Nanobody substitutions against a bacterial DUF86 domain-containing protein

The starting nanobody sat against a mostly helical face of its target, a bacterial DUF86 domain-containing protein, and touched it with all three CDR loops. Every structure and outcome described here was a computational prediction, and none was tested by experiment.

Target sequence: MSENRLPDYLDHIQQAATDVRSFVEGMAKDDFLADKRTQQAVIMSLIVIGEAATKVMDGYVEFTQAHADVPWRSMRNMRNRMAHGYFDINLDVVWETVQEWLPALLQQLPAVRQDADDEDRNDNCERGISDDC

Starting nanobody: QVQLVESGGGLVQPGGSLRLSCVASGFTVSEYYMNWFRQAPGKEREFVAGVLSGGRTTYYADSVKGRFTVSRDDAKNTVYLQMNSLKPEDTGVYYCKRLDPENQKPLWGQGTQVTVSS

The two are predicted to dock like this:
């Protein structure tokens, strides 16, 4: 039985990034800086992204090496900064991450996610689980 | 020690072309998402184009799609913006930016002026 969690972690990254975009939809920067509920929801979702990326880095080293163009280290470091520097979180950087960095990640993820599906299908072929090899 | 330096701006007639360069020092561009922004007088900076890590995925603001092409040369640690079919509304200072969610200060270049005028 395969315990491949790679698709799940990639789905978590994509869903959390999508949620953040929804949370701030229609907001100007000043609205975000004044809205603590939205700030906390955004920050929690960014932590989820970094945690899922850390799981991929720890458990799927070959995949991360094959996709070195994905900023795995930046995602992990983002999570670490928010968790360890909670009282010093720079909301201007959070806003820029949401407006600029996150859309770039969302543009990249579909191809990465498809590659994880192709690798899962190959693993199943080697174990005789799938007939579409 | 990290910096971005833009070049290649200038005065050009409508319909003309320019190629902007953004040379990075102190870090490797292929490890980061790199964006181009522009700022017209009296307006806020706006997104123009981006190249993702690895260079194979690019994305563009609707206003420049089909006219501008962003690319990278990893050997020169440089990001390019090829601007074709330029219009007067493309006038502004063009900035290169490294996207990095862990930094406390954004890394911008100094900008290069692009002026599209008859």

Numbering runs sequentially along each chain and follows no antibody scheme. In CDR1, binder E31 formed a salt bridge with target R73, while binder Y33 lay against target P71, W101, A104 and L105 and hydrogen-bonded to Q108. In CDR2, binder L52 and Y59 rested on target A104, and binder S53 and R56 engaged target D69. In CDR3, binder K97 paired with target E96 and E100, binder L99 and P101 leaned on target W101, and binder E102 hydrogen-bonded to target N77.

Trial 1. L52M + P101V + K105E raised predicted affinity greatly and became the current lead. In CDR2, leucine had touched target A104, Q107 and Q108, whereas the longer, flexible methionine reached the hydrophobic patch of P71, W101, A104 and L105. Binder Y33 gave up target P71, L105 and Q108 for E100, to which binder N35 also gained a hydrogen bond. In CDR3, valine kept the proline's contacts except target M78, and glutamate hydrogen-bonded to target N90 where lysine had had no steady partner. Better coverage of the patch may have helped, but no single substitution could be credited.

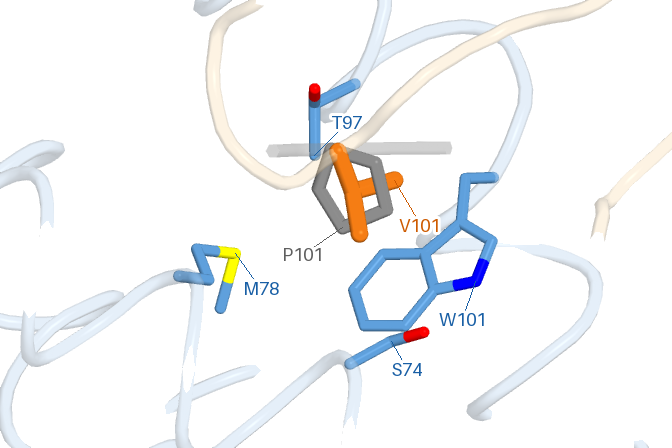
P101V near target S74, M78, T97 and W101, with the old side chain in gray, the new one in orange and target residues in blue. In every panel, a dashed line is a polar contact in that particular model; only those that persist from model to model count as bonds in the text.

Trial 2. M52L + V101I + P106K came out far behind the current lead in the prediction. Back at binder position 52, leucine held only target A104 of the hydrophobic patch. Isoleucine exchanged target S74 for M78. In CDR3, lysine formed a salt bridge with target E96, which proline had only grazed, but it also came near the like charge of target K29. The salt bridge from binder R56 to target D69 disappeared. Uncovering the patch was a plausible cost, and the new charge pair did not rescue the combination.

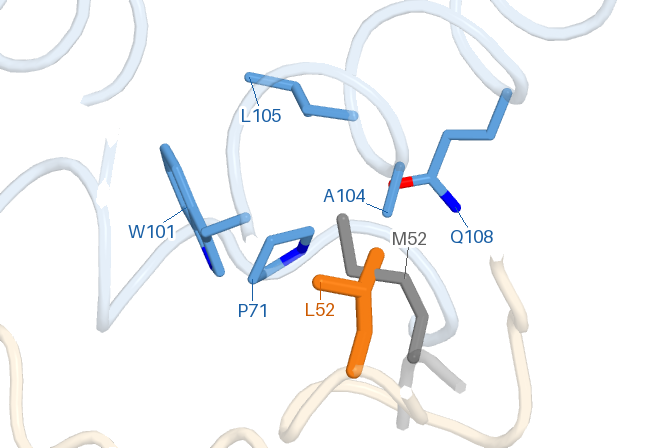
M52L with target P71, W101, A104, L105 and Q108.

Trial 3. R56N + Y59Q + K97H was predicted to be severely damaging. The nanobody could not be placed reliably, so its new contacts were unknown. Binder R56 had paired with target D69, binder Y59 had covered target P103 and A104, and binder K97 had bridged target E96 and E100. Asparagine and a mostly neutral histidine would replace those charges poorly, and glutamine lacks a flat ring, but the losses could not be separated.

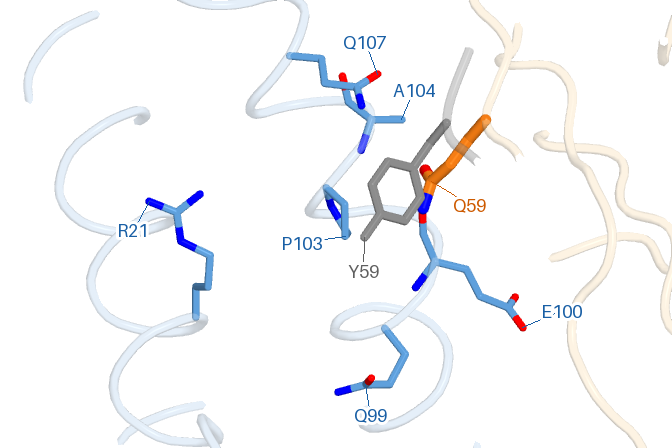
Y59Q with target R21, Q99, E100, P103, A104 and Q107.

Trial 4. R56K left predicted affinity about the same, and the current lead stayed. Lysine kept the positive charge in CDR2 but only brushed target D69, with which arginine had formed a salt bridge. That bridge therefore seemed to contribute little, which pointed suspicion in trial 3 toward the other substitutions.

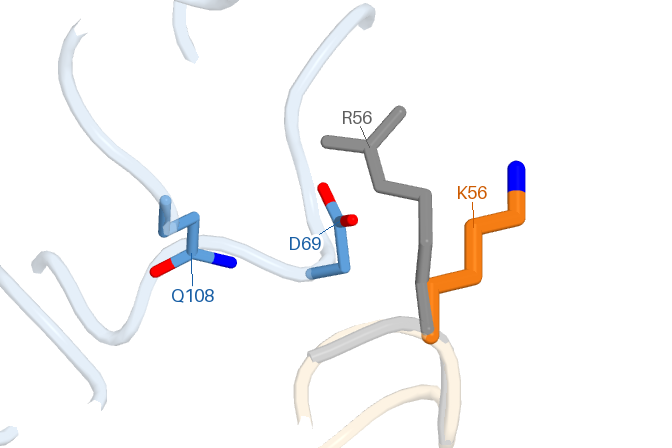
R56K beside target D69 and Q108.

Trial 5. With P106S, predicted affinity increased, and this design became the current lead. Proline had only skimmed target V93 and E96, whereas serine hydrogen-bonded to E96. The surrounding CDR3 also adjusted: binder N103 left target N90 and V93, binder Q104 gained V93 and a hydrogen bond to the V94 backbone, and binder V101 reached target M78. The benefit probably came from a small donor beside the carboxylate, from freeing the loop of proline's constraint, or from both.

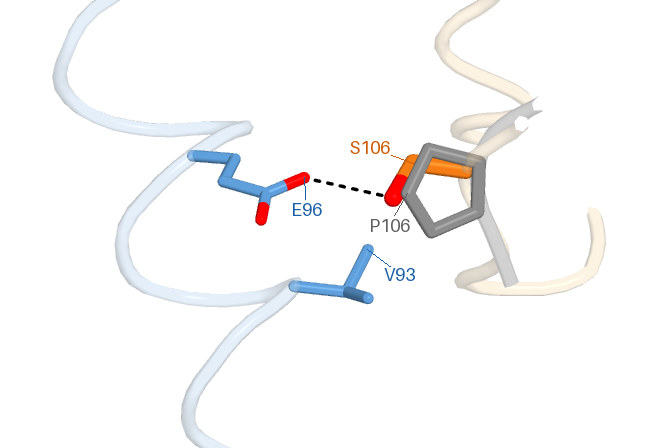
P106S beside target V93 and E96.

Trial 6. Predicted affinity was much lower with Y33T + S53P + Y59H. Binder Y33 had lain across target E100, W101 and A104 and hydrogen-bonded to the E100 backbone, but the short threonine hardly reached W101. Proline, like the serine before it, made little contact with target D69. Histidine kept target P103 but lost A104, and binder M52 slipped off target L105. Removing the large CDR1 ring was a likely cause, though it was not isolated here.

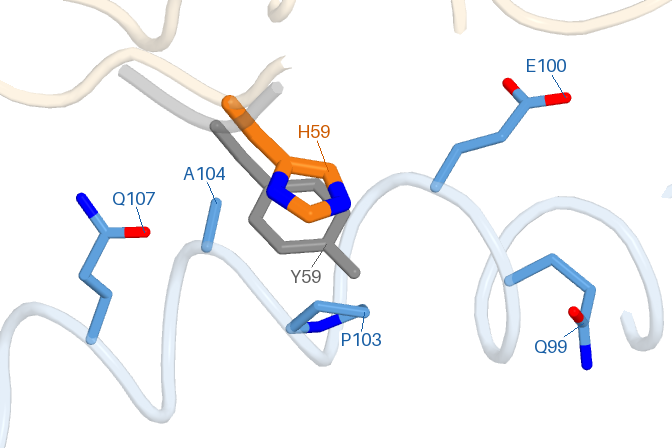
Y59H with target Q99, E100, P103, A104 and Q107.

Trial 7. For L99I + E105Y + S106Y, predicted affinity decreased sharply. No dependable binding arrangement emerged. In the current lead, binder L99 rested against target E96, binder S106 hydrogen-bonded to it, and binder E105 was only marginally in touch with target V93. Two bulky rings and a branch close to the backbone may have distorted CDR3, but there were no new contacts to confirm this.

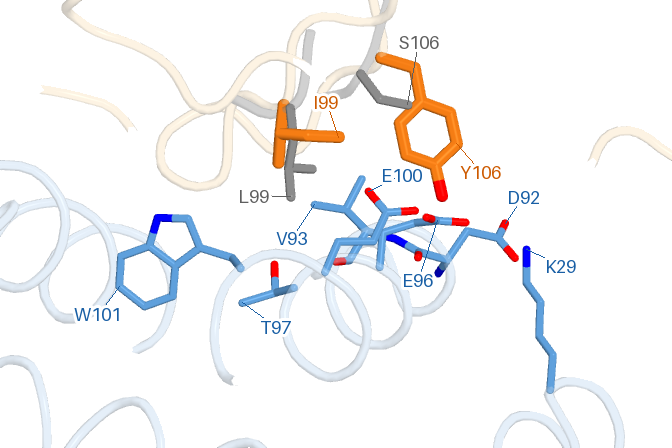
S106Y and L99I with target K29, D92, V93, E96, T97, E100 and W101.

Trial 8. M52H + L99H + E105L fell far behind in the prediction. Histidine at binder position 52 kept target P71, A104 and L105 but lost W101. Histidine at 99 added target V93, T97 and W101 to leucine's contact with E96, and hydrogen-bonded to T97. Binder Q104 meanwhile traded its hydrogen bonds with target T97 and the V94 backbone for ones with N90. Leucine at 105 remained as peripheral as glutamate. A polar ring on the hydrophobic patch and the displacement of binder Q104 may have outweighed the added contacts.

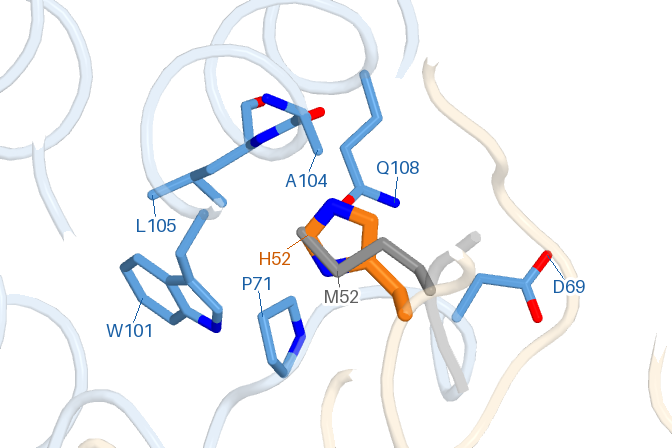
M52H with target D69, P71, W101, A104, L105 and Q108.

Trial 9. E102Q was predicted to be tolerated, with no clear gain, so the current lead was kept. Glutamine lay against target N77 and hydrogen-bonded to it just as glutamate had, although binder Q104 lost its bond to the target V94 backbone. This CDR3 position apparently did not need a negative charge.

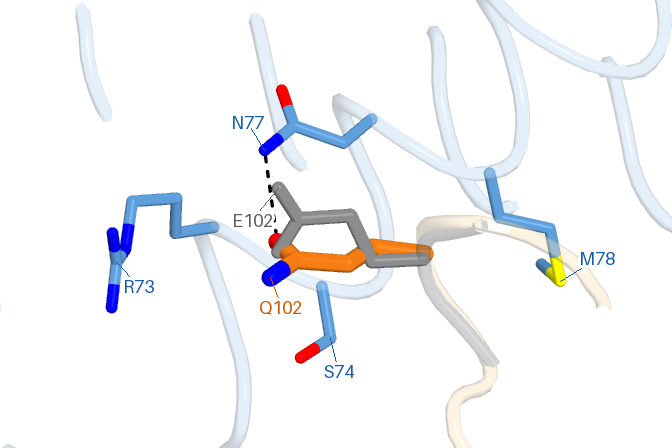
E102Q with target R73, S74, N77 and M78.

Trial 10. S106D lowered predicted affinity. Serine's hydrogen bond to target E96 gave way to a close approach between two carboxylates. Aspartate is also small and polar, but when ionized it cannot donate that bond, so repulsion and the lost bond were the likely explanation. A new hydrogen bond from binder E102 to target S74 did not compensate.

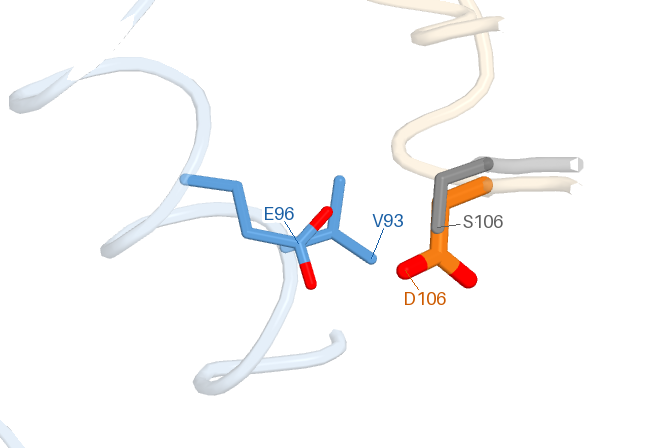
S106D beside target V93 and E96.

Trial 11. N35F + V101L + E102P proved heavily damaging in the prediction. The complex had no trustworthy modelled orientation. Phenylalanine could not reproduce the hydrogen bond from binder N35 to target E100, nor could proline replace that from binder E102 to target N77. Leucine changed the shape presented to target M78, T97 and W101. Crowding or a stiffened CDR3 could also have contributed.

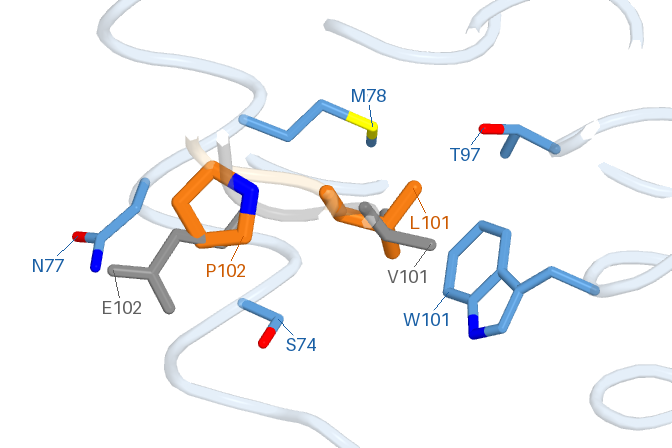
E102P and V101L with target S74, N77, M78, T97 and W101.

Trial 12. Y33V caused a large decrease in predicted affinity. Valine retained target W101 but lost tyrosine's contacts with E100 and A104, including the backbone hydrogen bond. The effect spread: binder T57 left target A104, and binder Q104 lost its bonds to target V94 and T97. This lone substitution suggested that hydrophobicity was not enough at position 33, and that a broad ring helped seat the other loops.

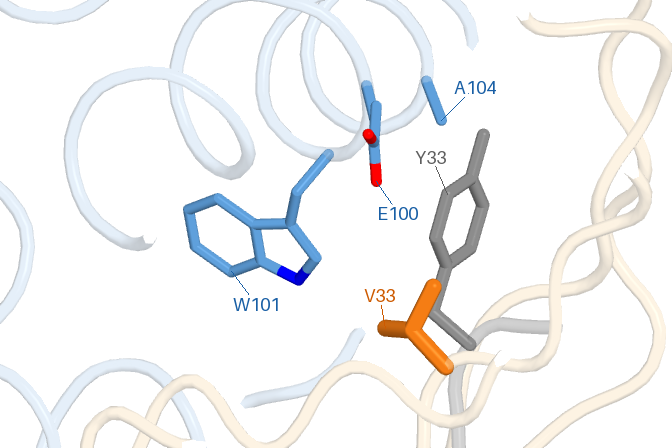
Y33V with target E100, W101 and A104.

Trial 13. Y33M + E102T + S106Y came out behind in the prediction. Methionine reached target E100 and W101, but without tyrosine's hydrogen bond or its contact with A104. Threonine touched target N77 without the hydrogen bond glutamate had made. Tyrosine at binder position 106 lay against target V93 and E96 in place of serine's hydrogen bond. Each substitution thus gave up a polar interaction, and their separate costs remained unknown.

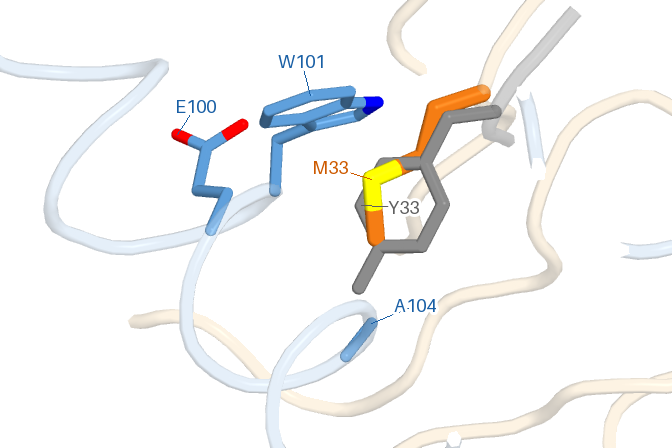
Y33M with target E100, W101 and A104.

Trial 14. Y33F + N35S + Y59H was predicted to be advantageous and became the current lead. Phenylalanine stayed against target E100 and W101, losing A104 and the backbone hydrogen bond. Serine scarcely reached target E100, to which asparagine had hydrogen-bonded. Histidine kept tyrosine's contacts with target P103 and A104, while binder E102 gained a hydrogen bond to target S74. These contacts did not readily explain the gain. They did imply that the hydroxyl at binder position 33 was dispensable. Since methionine had touched the same target residues as phenylalanine, ring shape may have mattered.

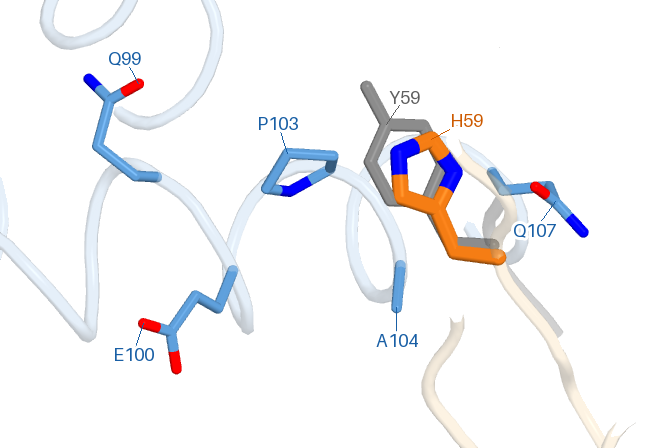
Y59H with target Q99, E100, P103, A104 and Q107.

Trial 15. Predicted affinity was lower for G55D + T58A + E105N. In CDR2, aspartate hydrogen-bonded to target Q108 but pressed against the acidic D69, which glycine had hardly approached, and binder T57 lost its own bond to Q108. Alanine preserved threonine's backbone hydrogen bond to target Q107, and asparagine, like glutamate, only brushed target V93. Bonds from binder E102 to target S74 and binder Q104 to target V94 also disappeared. The acid beside D69 was a plausible liability, though it was not tested alone.

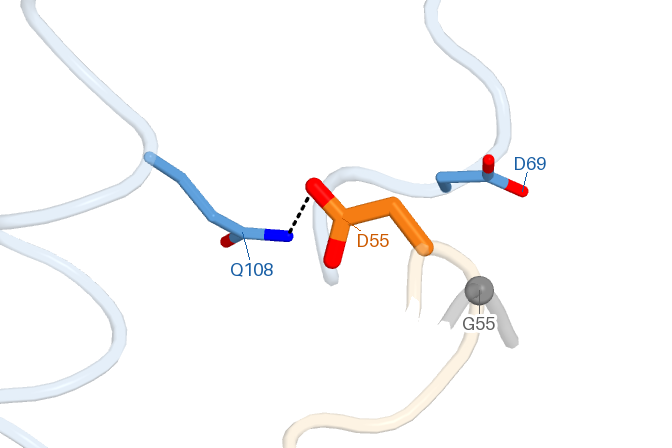
G55D beside target D69 and Q108.

The best design overall came from trial 14 and carried Y33F + N35S + L52M + Y59H + P101V + K105E + P106S. Its predicted affinity was much higher than that of the starting nanobody, and its interface was modelled with confidence.

Final nanobody: QVQLVESGGGLVQPGGSLRLSCVASGFTVSEYFMSWFRQAPGKEREFVAGVMSGGRTTHYADSVKGRFTVSRDDAKNTVYLQMNSLKPEDTGVYYCKRLDVENQESLWGQGTQVTVSS

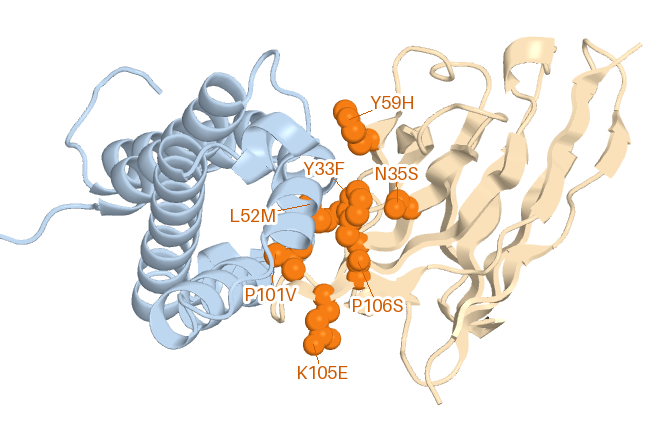
The final complex, with the target in pale blue, the binder in pale orange and side chains that differ from the start as orange spheres.

The predictions favored a binder that covered the hydrophobic surface around target W101. That meant an aromatic ring at binder position 33, methionine at 52 reaching target P71, A104 and L105, and valine at 101 against target M78, T97 and W101. Histidine or tyrosine at binder position 59 covered target P103 and A104, with binder T57 and the backbone of T58 bonding to target Q108 and Q107.

At the acidic target pair E96 and E100, the favored designs kept binder K97 for salt bridges, L99 for packing and a small neutral donor, serine, at 106. Framework F37 and F47 of the binder also lay against target E100. Binder Q104 bonded to target T97 and the V94 backbone, and either glutamate or glutamine at binder position 102 suited target N77. The salt bridge to target D69 appeared optional.

The clearest things to avoid, according to the predictions, were a small branched residue at binder position 33 and an acid at 106. Replacing binder M52 or K97, putting a bulky residue at 106 and placing an acid beside target D69 were also disfavored, but only in combination with other substitutions.